Student: The target is a nuclear transport factor 2 family protein from Tamlana: MNKLIENISDINDLILQGKILEAFDLYYDDNVVIQENNKEGCLGKSENRKQIKRFVEAITEFRSAKPLHVTIGERITMVEWQFDLLHKTRGALNIKKVIVQEWRNNKIIGERQYFGA

The starting binder is a nanobody: EVQLVESGGGLVQPGGSLRLSCAASGVTGTVLTHGWFRQAPGKGREFVATHKVDSDGVRTNYADSVKGRFTISRDNAGNSVYLQMNSLRAEDTAVYYCLFKVVNLGRIVRIDYYWGQGTQVTVSS

Modelled complex:
Amino acid sequence: MNKLIENISDINDLILQGKILEAFDLYYDDNVVIQENNKEGCLGKSENRKQIKRFVEAITEFRSAKPLHVTIGERITMVEWQFDLLHKTRGALNIKKVIVQEWRNNKIIGERQYFGA
Amino acid sequence: EVQLVESGGGLVQPGGSLRLSCAASGVTGTVLTHGWFRQAPGKGREFVATHKVDSDGVRTNYADSVKGRFTISRDNAGNSVYLQMNSLRAEDTAVYYCLFKVVNLGRIVRIDYYWGQGTQVTVSS
């Protein structure tokens, strides 16, 4: 089994279990850049972890997460997610998001998230 | 066409046991993960257990609320997955869904998620 297939499968399993911070800690490179849409990318695992932790802590109900499509290239993975979440200040969030991840040495070194307003 | 059929649900008293089964047909790719999820009335679908096989071996995972009481297993071919539920409690009442996560190797490598229709488990005195 290709290791990339196993890694993207495992990260998605952790997300389905609600273990978002664990997935982040296990699979993201120390120097990862994460970018939302056209915003400036956020450099580094430590700073990105703070932002992810803040978001995760604001979720009052994790209603569902569904991977709709998962495509695996040589060093790039693409996952279309449907999230149904309840956020303490933003209310119900129904988010369809495409996450494009670049991998090196079994870690995510870059991630781009695309979603509508 | 992939079809998953759950069975083994029913009504049981607190402290009792049930064994859920999920049988798959039409699977042509490699099954990466077998799982069980559940949904209680008015709640989201929650993780219960997973069984996966990869280059690191066989791994099982359980939600904290079921550890020590539930055991996931599968047949040798991976076409059936089971959930042994012991020491059942009222809070275990839910519709239980099996999951087969399958990698398909072709011109485009994909991972597909197949869910069963669900089987009702009711724990009541």
């Amino acid at each position: 089994m290709n290791k990339l297939i196993e890694n993207i499968s495992d990260i998605n399993d952790l997300i389905l279990q609600g273990k978002i911070l664990e997935a982040f800690d296990l699979y993201y490179d120390d120097n990862v850049v994460i970018q939302e849409n056209n915003k400036e990318g956020c450099l580094g695992k430590s700073e990105n972890r703070k932002q992810i932790k803040r978001f995760v802590e604001a979720i009052t109900e994790f209603r569902s997460a569904k991977p709709l499509h998962v495509t695996i290239g040589e060093r790039i993975t693409m996952v279309e997610w449907q999230f149904d979440l309840l956020h303490k200040t933003r209310g119900a969030l129904n988010i369809k998001k495409v996450i494009v991840q670049e991998w090196r040495n079994n870690k995510i070194i870059g991630e781009r998230q695309y979603f509508g307003a | 066409e992939v079809q998953l059929v759950e069975s083994g649900g029913g009504l049981v008293q607190p402290g009792g046991s049930l064994r859920l089964s999920c049988a798959a047909s039409g699977v042509t790719g490699t099954v990466l993960t077998h799982g069980w999820f559940r949904q209680a009335p008015g709640k989201g679908r929650e993780f219960v257990a997973t069984h996966k096989v990869d280059s690191d071996g066989v791994r099982t995972n359980y939600a904290d609320s079921v550890k020590g009481r539930f055991t996931i297993s599968r047949d040798n071919a991976g076409n059936s997955v089971y959930l042994q539920m012991n020491s059942l409690r009222a809070e275990d009442t839910a519709v239980y869904y099996c999951l087969f996560k399958v990698v398909n190797l072709g011109r485009i490598v994909r991972i597909d998620y197949y869910w069963g229709q669900g089987t009702q488990v009711t724990v009541s005195s």

Where do they meet?

Tutor: The binder covers a helical stretch of the target carrying acidic E6, D10 and D13, while CDR3 pairs with the target strand at V70 and I72. Numbering is sequential along each chain, not an antibody scheme. All structures, and all effects on binding, are computed rather than measured.

Student: The first trial makes S55D and I111L in the binder. S55 hydrogen bonds to target E6, and I111 rests against target S9, V70 and I72. Is stronger binding predicted?

Tutor: No, it appears weaker, so the start remains the incumbent, our best design so far. L111 keeps those contacts, and binder Y113 gains a hydrogen bond to target N12. D55 retains only the backbone bond to E6 and puts a negative charge beside it, a plausible cost.

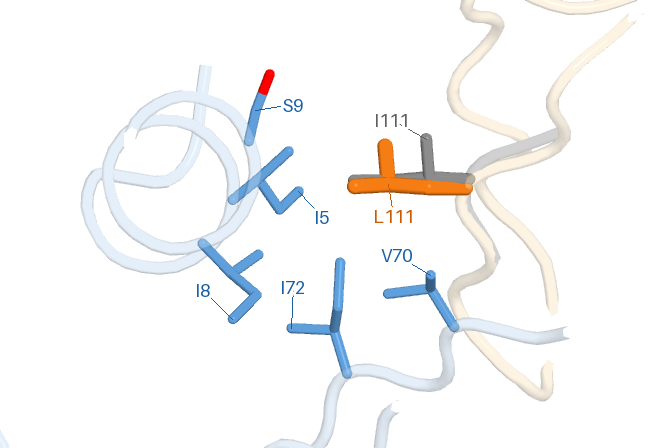
I111L, with the old side chain gray, the new one orange, and target I5, I8, S9, V70 and I72 blue. Only one of the repeated predictions is pictured each time, with dashes for its possible hydrogen bonds; the text counts only contacts that most of the models share.

Student: V103 touches target M1 and I5, and V109 touches target I5 and I72. Is V103I with V109Y a gain, a loss or neutral?

Tutor: A predicted loss. Y109 keeps its partners, but I103 loses M1, and CDR2 loses some contact with target E6. Despite new contacts elsewhere, the larger side chains may shift the binder unfavorably.

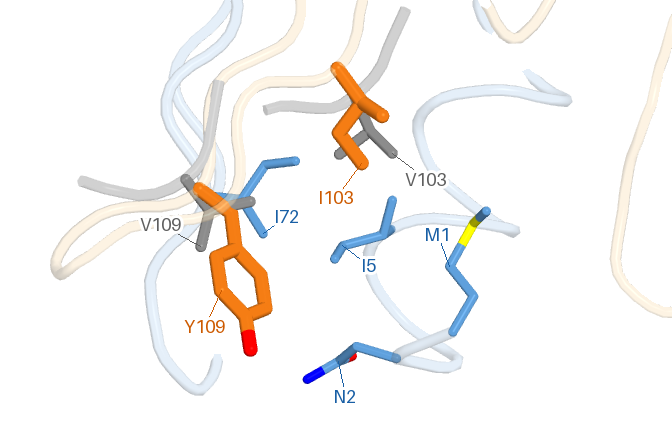
V103I and V109Y near target M1, I5 and I72.

Student: D54 lies against target E6, and Y113 against target L16 and P67. Are D54Q and Y113K bad news for binding?

Tutor: Yes, predicted binding suffers badly. No reliable arrangement emerges, so new contacts are unknown. Losing an aromatic ring on a nonpolar patch may outweigh any relief of charge repulsion.

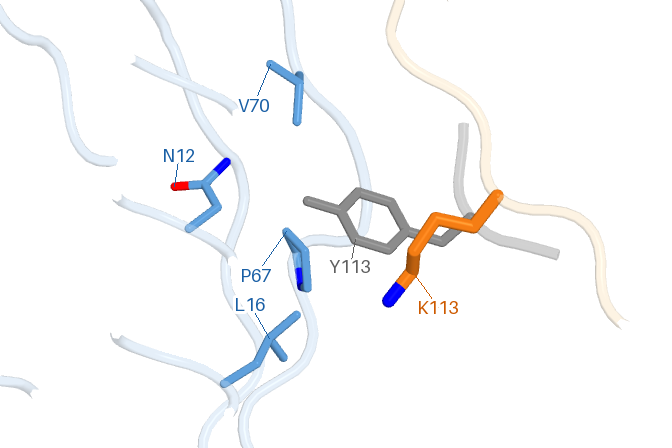
Y113K near target N12, L16, P67 and V70.

Student: Would S55L with I108F help or hurt? S55 bonds to target E6, while I108 only grazes target T71.

Tutor: They are expected to hurt greatly, and the binder's placement becomes uncertain. Leucine cannot replace serine's hydroxyl bond, though the bulky phenylalanine could also be responsible.

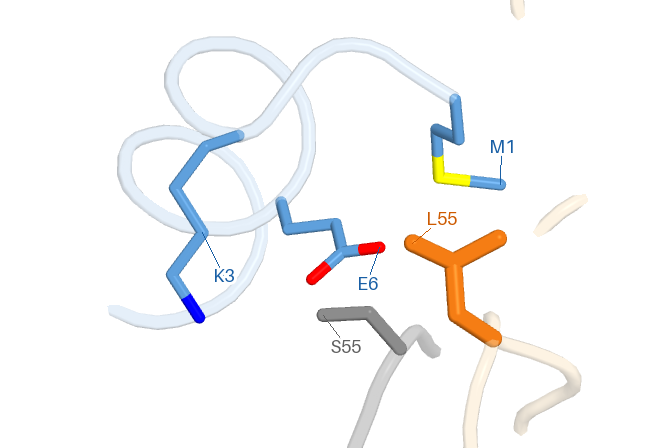
S55L near target M1, K3 and E6.

Student: D56 and R110 brush target K3 and V70, respectively. Do D56P and R110P disrupt association?

Tutor: Yes, severely in the prediction, which yields no dependable complex. Proline restricts the backbone, so it might distort CDR2 or the CDR3 segment that pairs with the target strand.

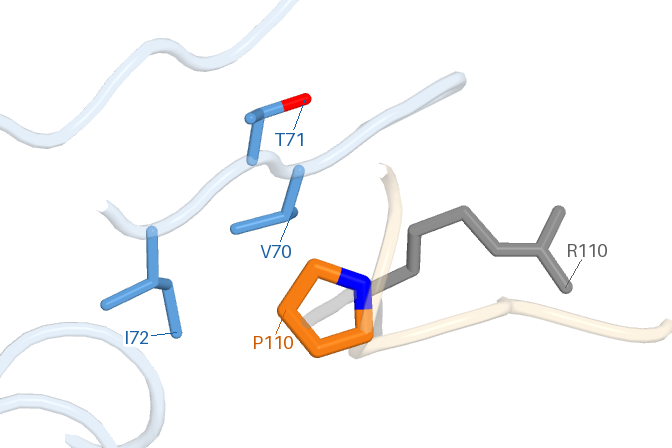
R110P near target V70, T71 and I72.

Student: Tell me if S55D with R110F compromises binding. Again, the serine bonds to target E6 and the arginine skims target V70.

Tutor: Yes, modelled binding is compromised. F110 makes only glancing contact, and binder I111 loses target S9. D55 bonds to the backbone of target M1 but sits near E6. Both trials containing S55D fare worse, consistent with repulsion between the acids.

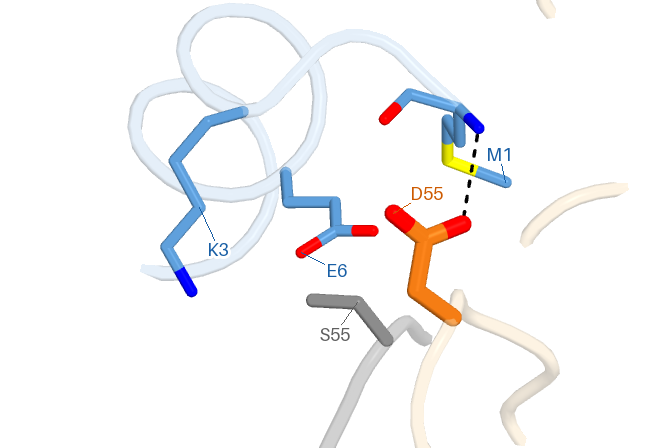
S55D near target M1, K3 and E6.

Student: T33 hydrogen bonds to target D13, and Y113 covers target L16 and P67. Is the variant with T33S and Y113R predicted to bind more strongly?

Tutor: No, it appears far weaker, with no trustworthy structure to inspect. Both positively charged replacements for Y113 accompany large losses, suggesting that the ring matters, although neither comes alone.

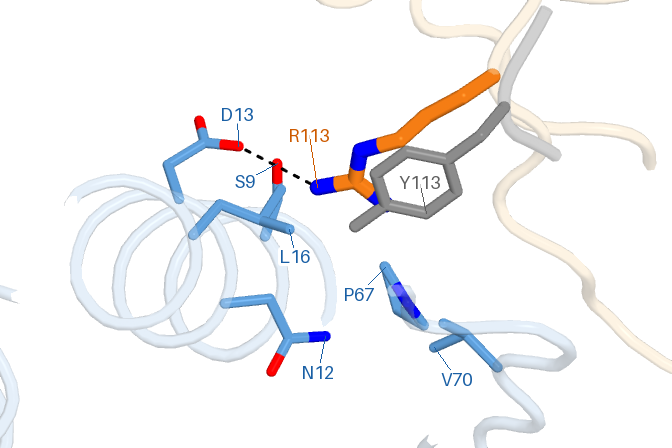
Y113R near target N12, D13, L16 and P67.

Student: R59 forms a salt bridge with target D10, and R110 just reaches target V70. How would you label R59K with R110F?

Tutor: Neutral, as computed. The bridge disappears, as does binder I111's contact with target S9, while F110 settles against target T71. These effects may cancel, and the incumbent stays.

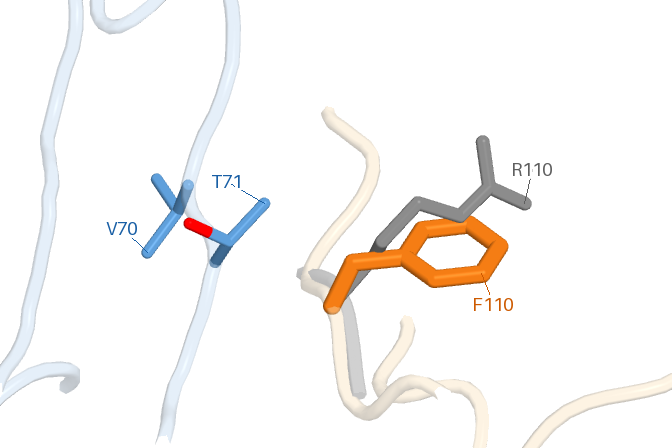
R110F near target V70 and T71.

Student: D56 grazes target K3, and I111 sits among target S9, V70 and I72. Do D56T and I111Y spell trouble?

Tutor: Yes, predicted binding falls sharply, and the binder cannot be placed reliably. Tyrosine may be too large for the space between helix and strand, though D56T could contribute.

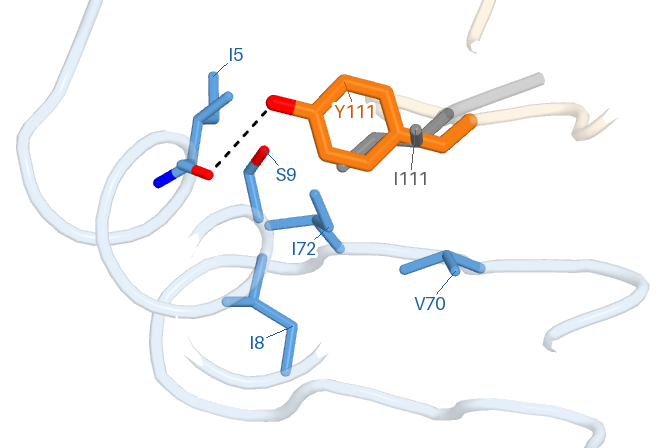
I111Y near target I5, I8, S9, V70 and I72.

Student: L32 touches target M1, and I111 meets target S9, V70 and I72. Would L32I with I111L help or hurt?

Tutor: Help, by prediction, and this becomes the incumbent. I32 still touches M1. L111 gives up I72 but keeps S9 and V70, including the backbone bond. Binder I108 now leans on target T71, and Y113 bonds to target N12. Altered branching may improve the fit, but the credit belongs to the pair.

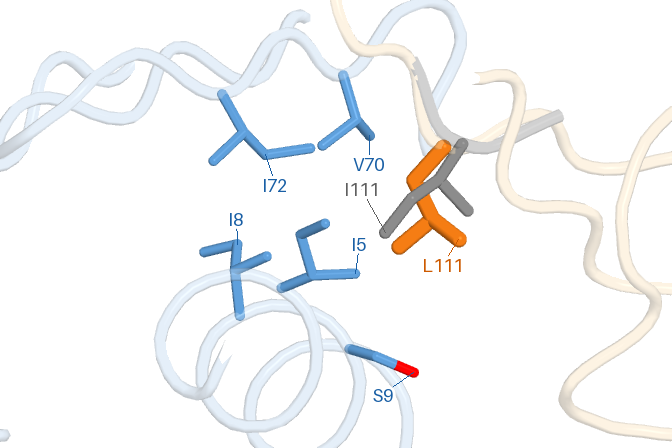
I111L near target I5, I8, S9, V70 and I72.

Student: Neither H34 nor V58 has a lasting target contact. Do H34Q and V58S disrupt the new incumbent's association?

Tutor: No, computed association is about the same. Neither replacement engages the target, which probably explains why, and neither is kept.

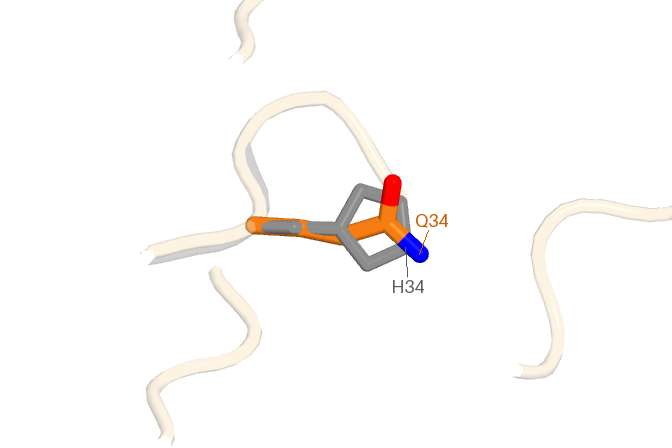
H34Q, with no target residue close enough to draw.

Student: Tell me whether H34Q with R107G compromises binding. R107 also lacks a regular target partner.

Tutor: No, predicted binding is intact, at a similar level. The new residues likewise make no persistent contact, and the incumbent stands.

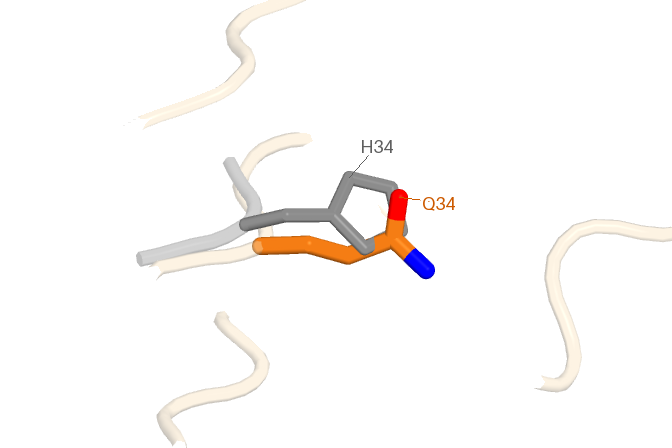
H34Q, without any target residue near enough to show.

Student: D54 lies against target E6, and D56 lightly touches target K3. Are D54N and D56S predicted to strengthen binding?

Tutor: No, it appears comparable, so they are not adopted. N54 touches E6 without the repulsion, while S56 loses K3. The effects may be small or may offset each other.

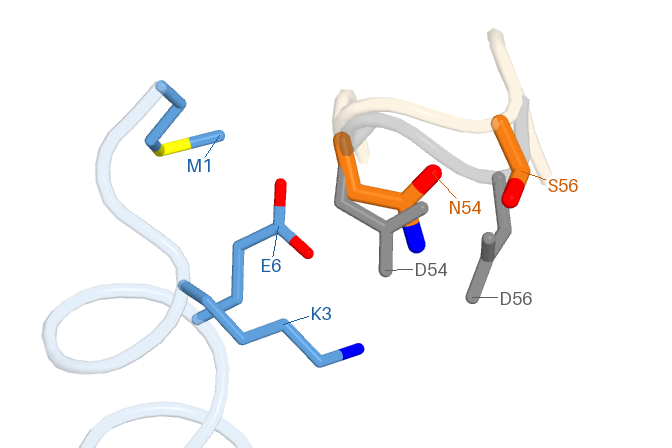
D54N and D56S near target M1, K3 and E6.

Student: K101 hydrogen bonds to target S9 and forms a salt bridge with target D13, while R107 has no stable partner. Is K101S with R107G a gain, a loss or neutral?

Tutor: A large predicted gain, giving a new incumbent. S101 scarcely reaches S9, G107 remains unengaged, and binder K52 loses its bridge to target D10. However, binder T30 now meets target M1, and T33 both presses against and hydrogen bonds to D13.

Perhaps removing the long lysine lets CDR1 settle against the helix. The earlier neutral trial containing R107G fits that reading, but neither change is tried alone.

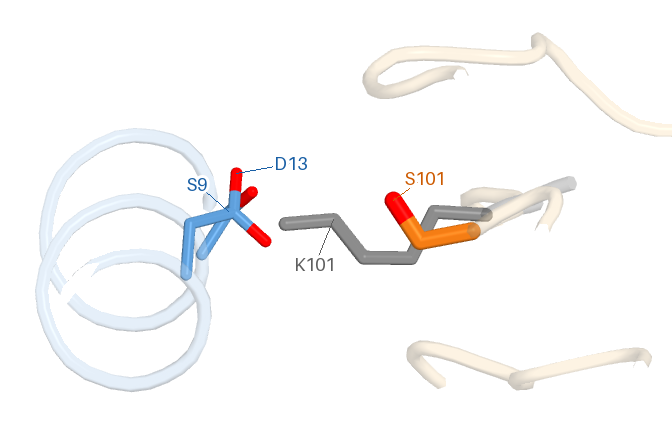
K101S near target S9 and D13.

Student: S101 grazes target S9, and V109 contacts target I5 and I72. Are S101A and V109I bad news?

Tutor: No, the predicted news is neutral, and the incumbent stays. A101 has no consistent contact, while I109 preserves the packing and the backbone bond to I72. The serine hydroxyl seems dispensable, and the slightly larger isoleucine seems to fit.

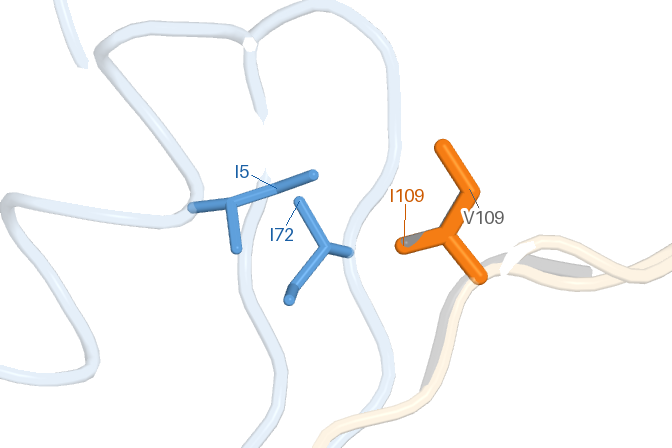
V109I near target I5 and I72.

Student: Which design is best overall?

Tutor: The one carrying L32I, K101S, R107G and I111L. It is predicted to bind far better than the start, with a confidently modelled interface: EVQLVESGGGLVQPGGSLRLSCAASGVTGTVITHGWFRQAPGKGREFVATHKVDSDGVRTNYADSVKGRFTISRDNAGNSVYLQMNSLRAEDTAVYYCLFSVVNLGGIVRLDYYWGQGTQVTVSS

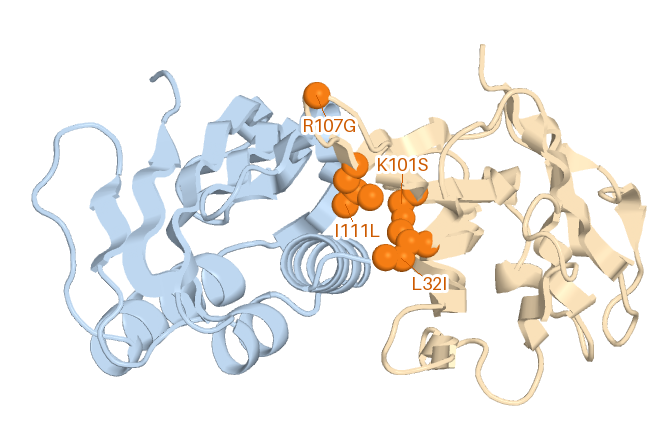
The final complex, with the target pale blue, the binder pale orange, and side chains that differ from the start as orange spheres.

Student: What does this target want from a binder?

Tutor: The predictions favor a CDR3 whose backbone pairs with target V70 and I72, using moderately sized aliphatic side chains: valine at 103, valine or isoleucine at 109, and leucine at 111, alongside isoleucine at 32 in CDR1. Aromatic binder residues cover neighboring surface, with Y113 on target L16 and P67, F37 on L16, and F47 on Q17.

Along the acidic helix, they favor hydroxyl and basic partners: binder S55 for target E6, T33 and K52 for target D13, and R59 for target D10, though that last bridge may be expendable. Salt bridges alone are a poor guide, since a small residue at 101, with glycine at 107, outperforms the bridging lysine.

With the caution that every change comes paired, the predictions disfavor aspartate or leucine at 55, tyrosine at 109 or 111, a positive charge at 113, and prolines at 56 and 110.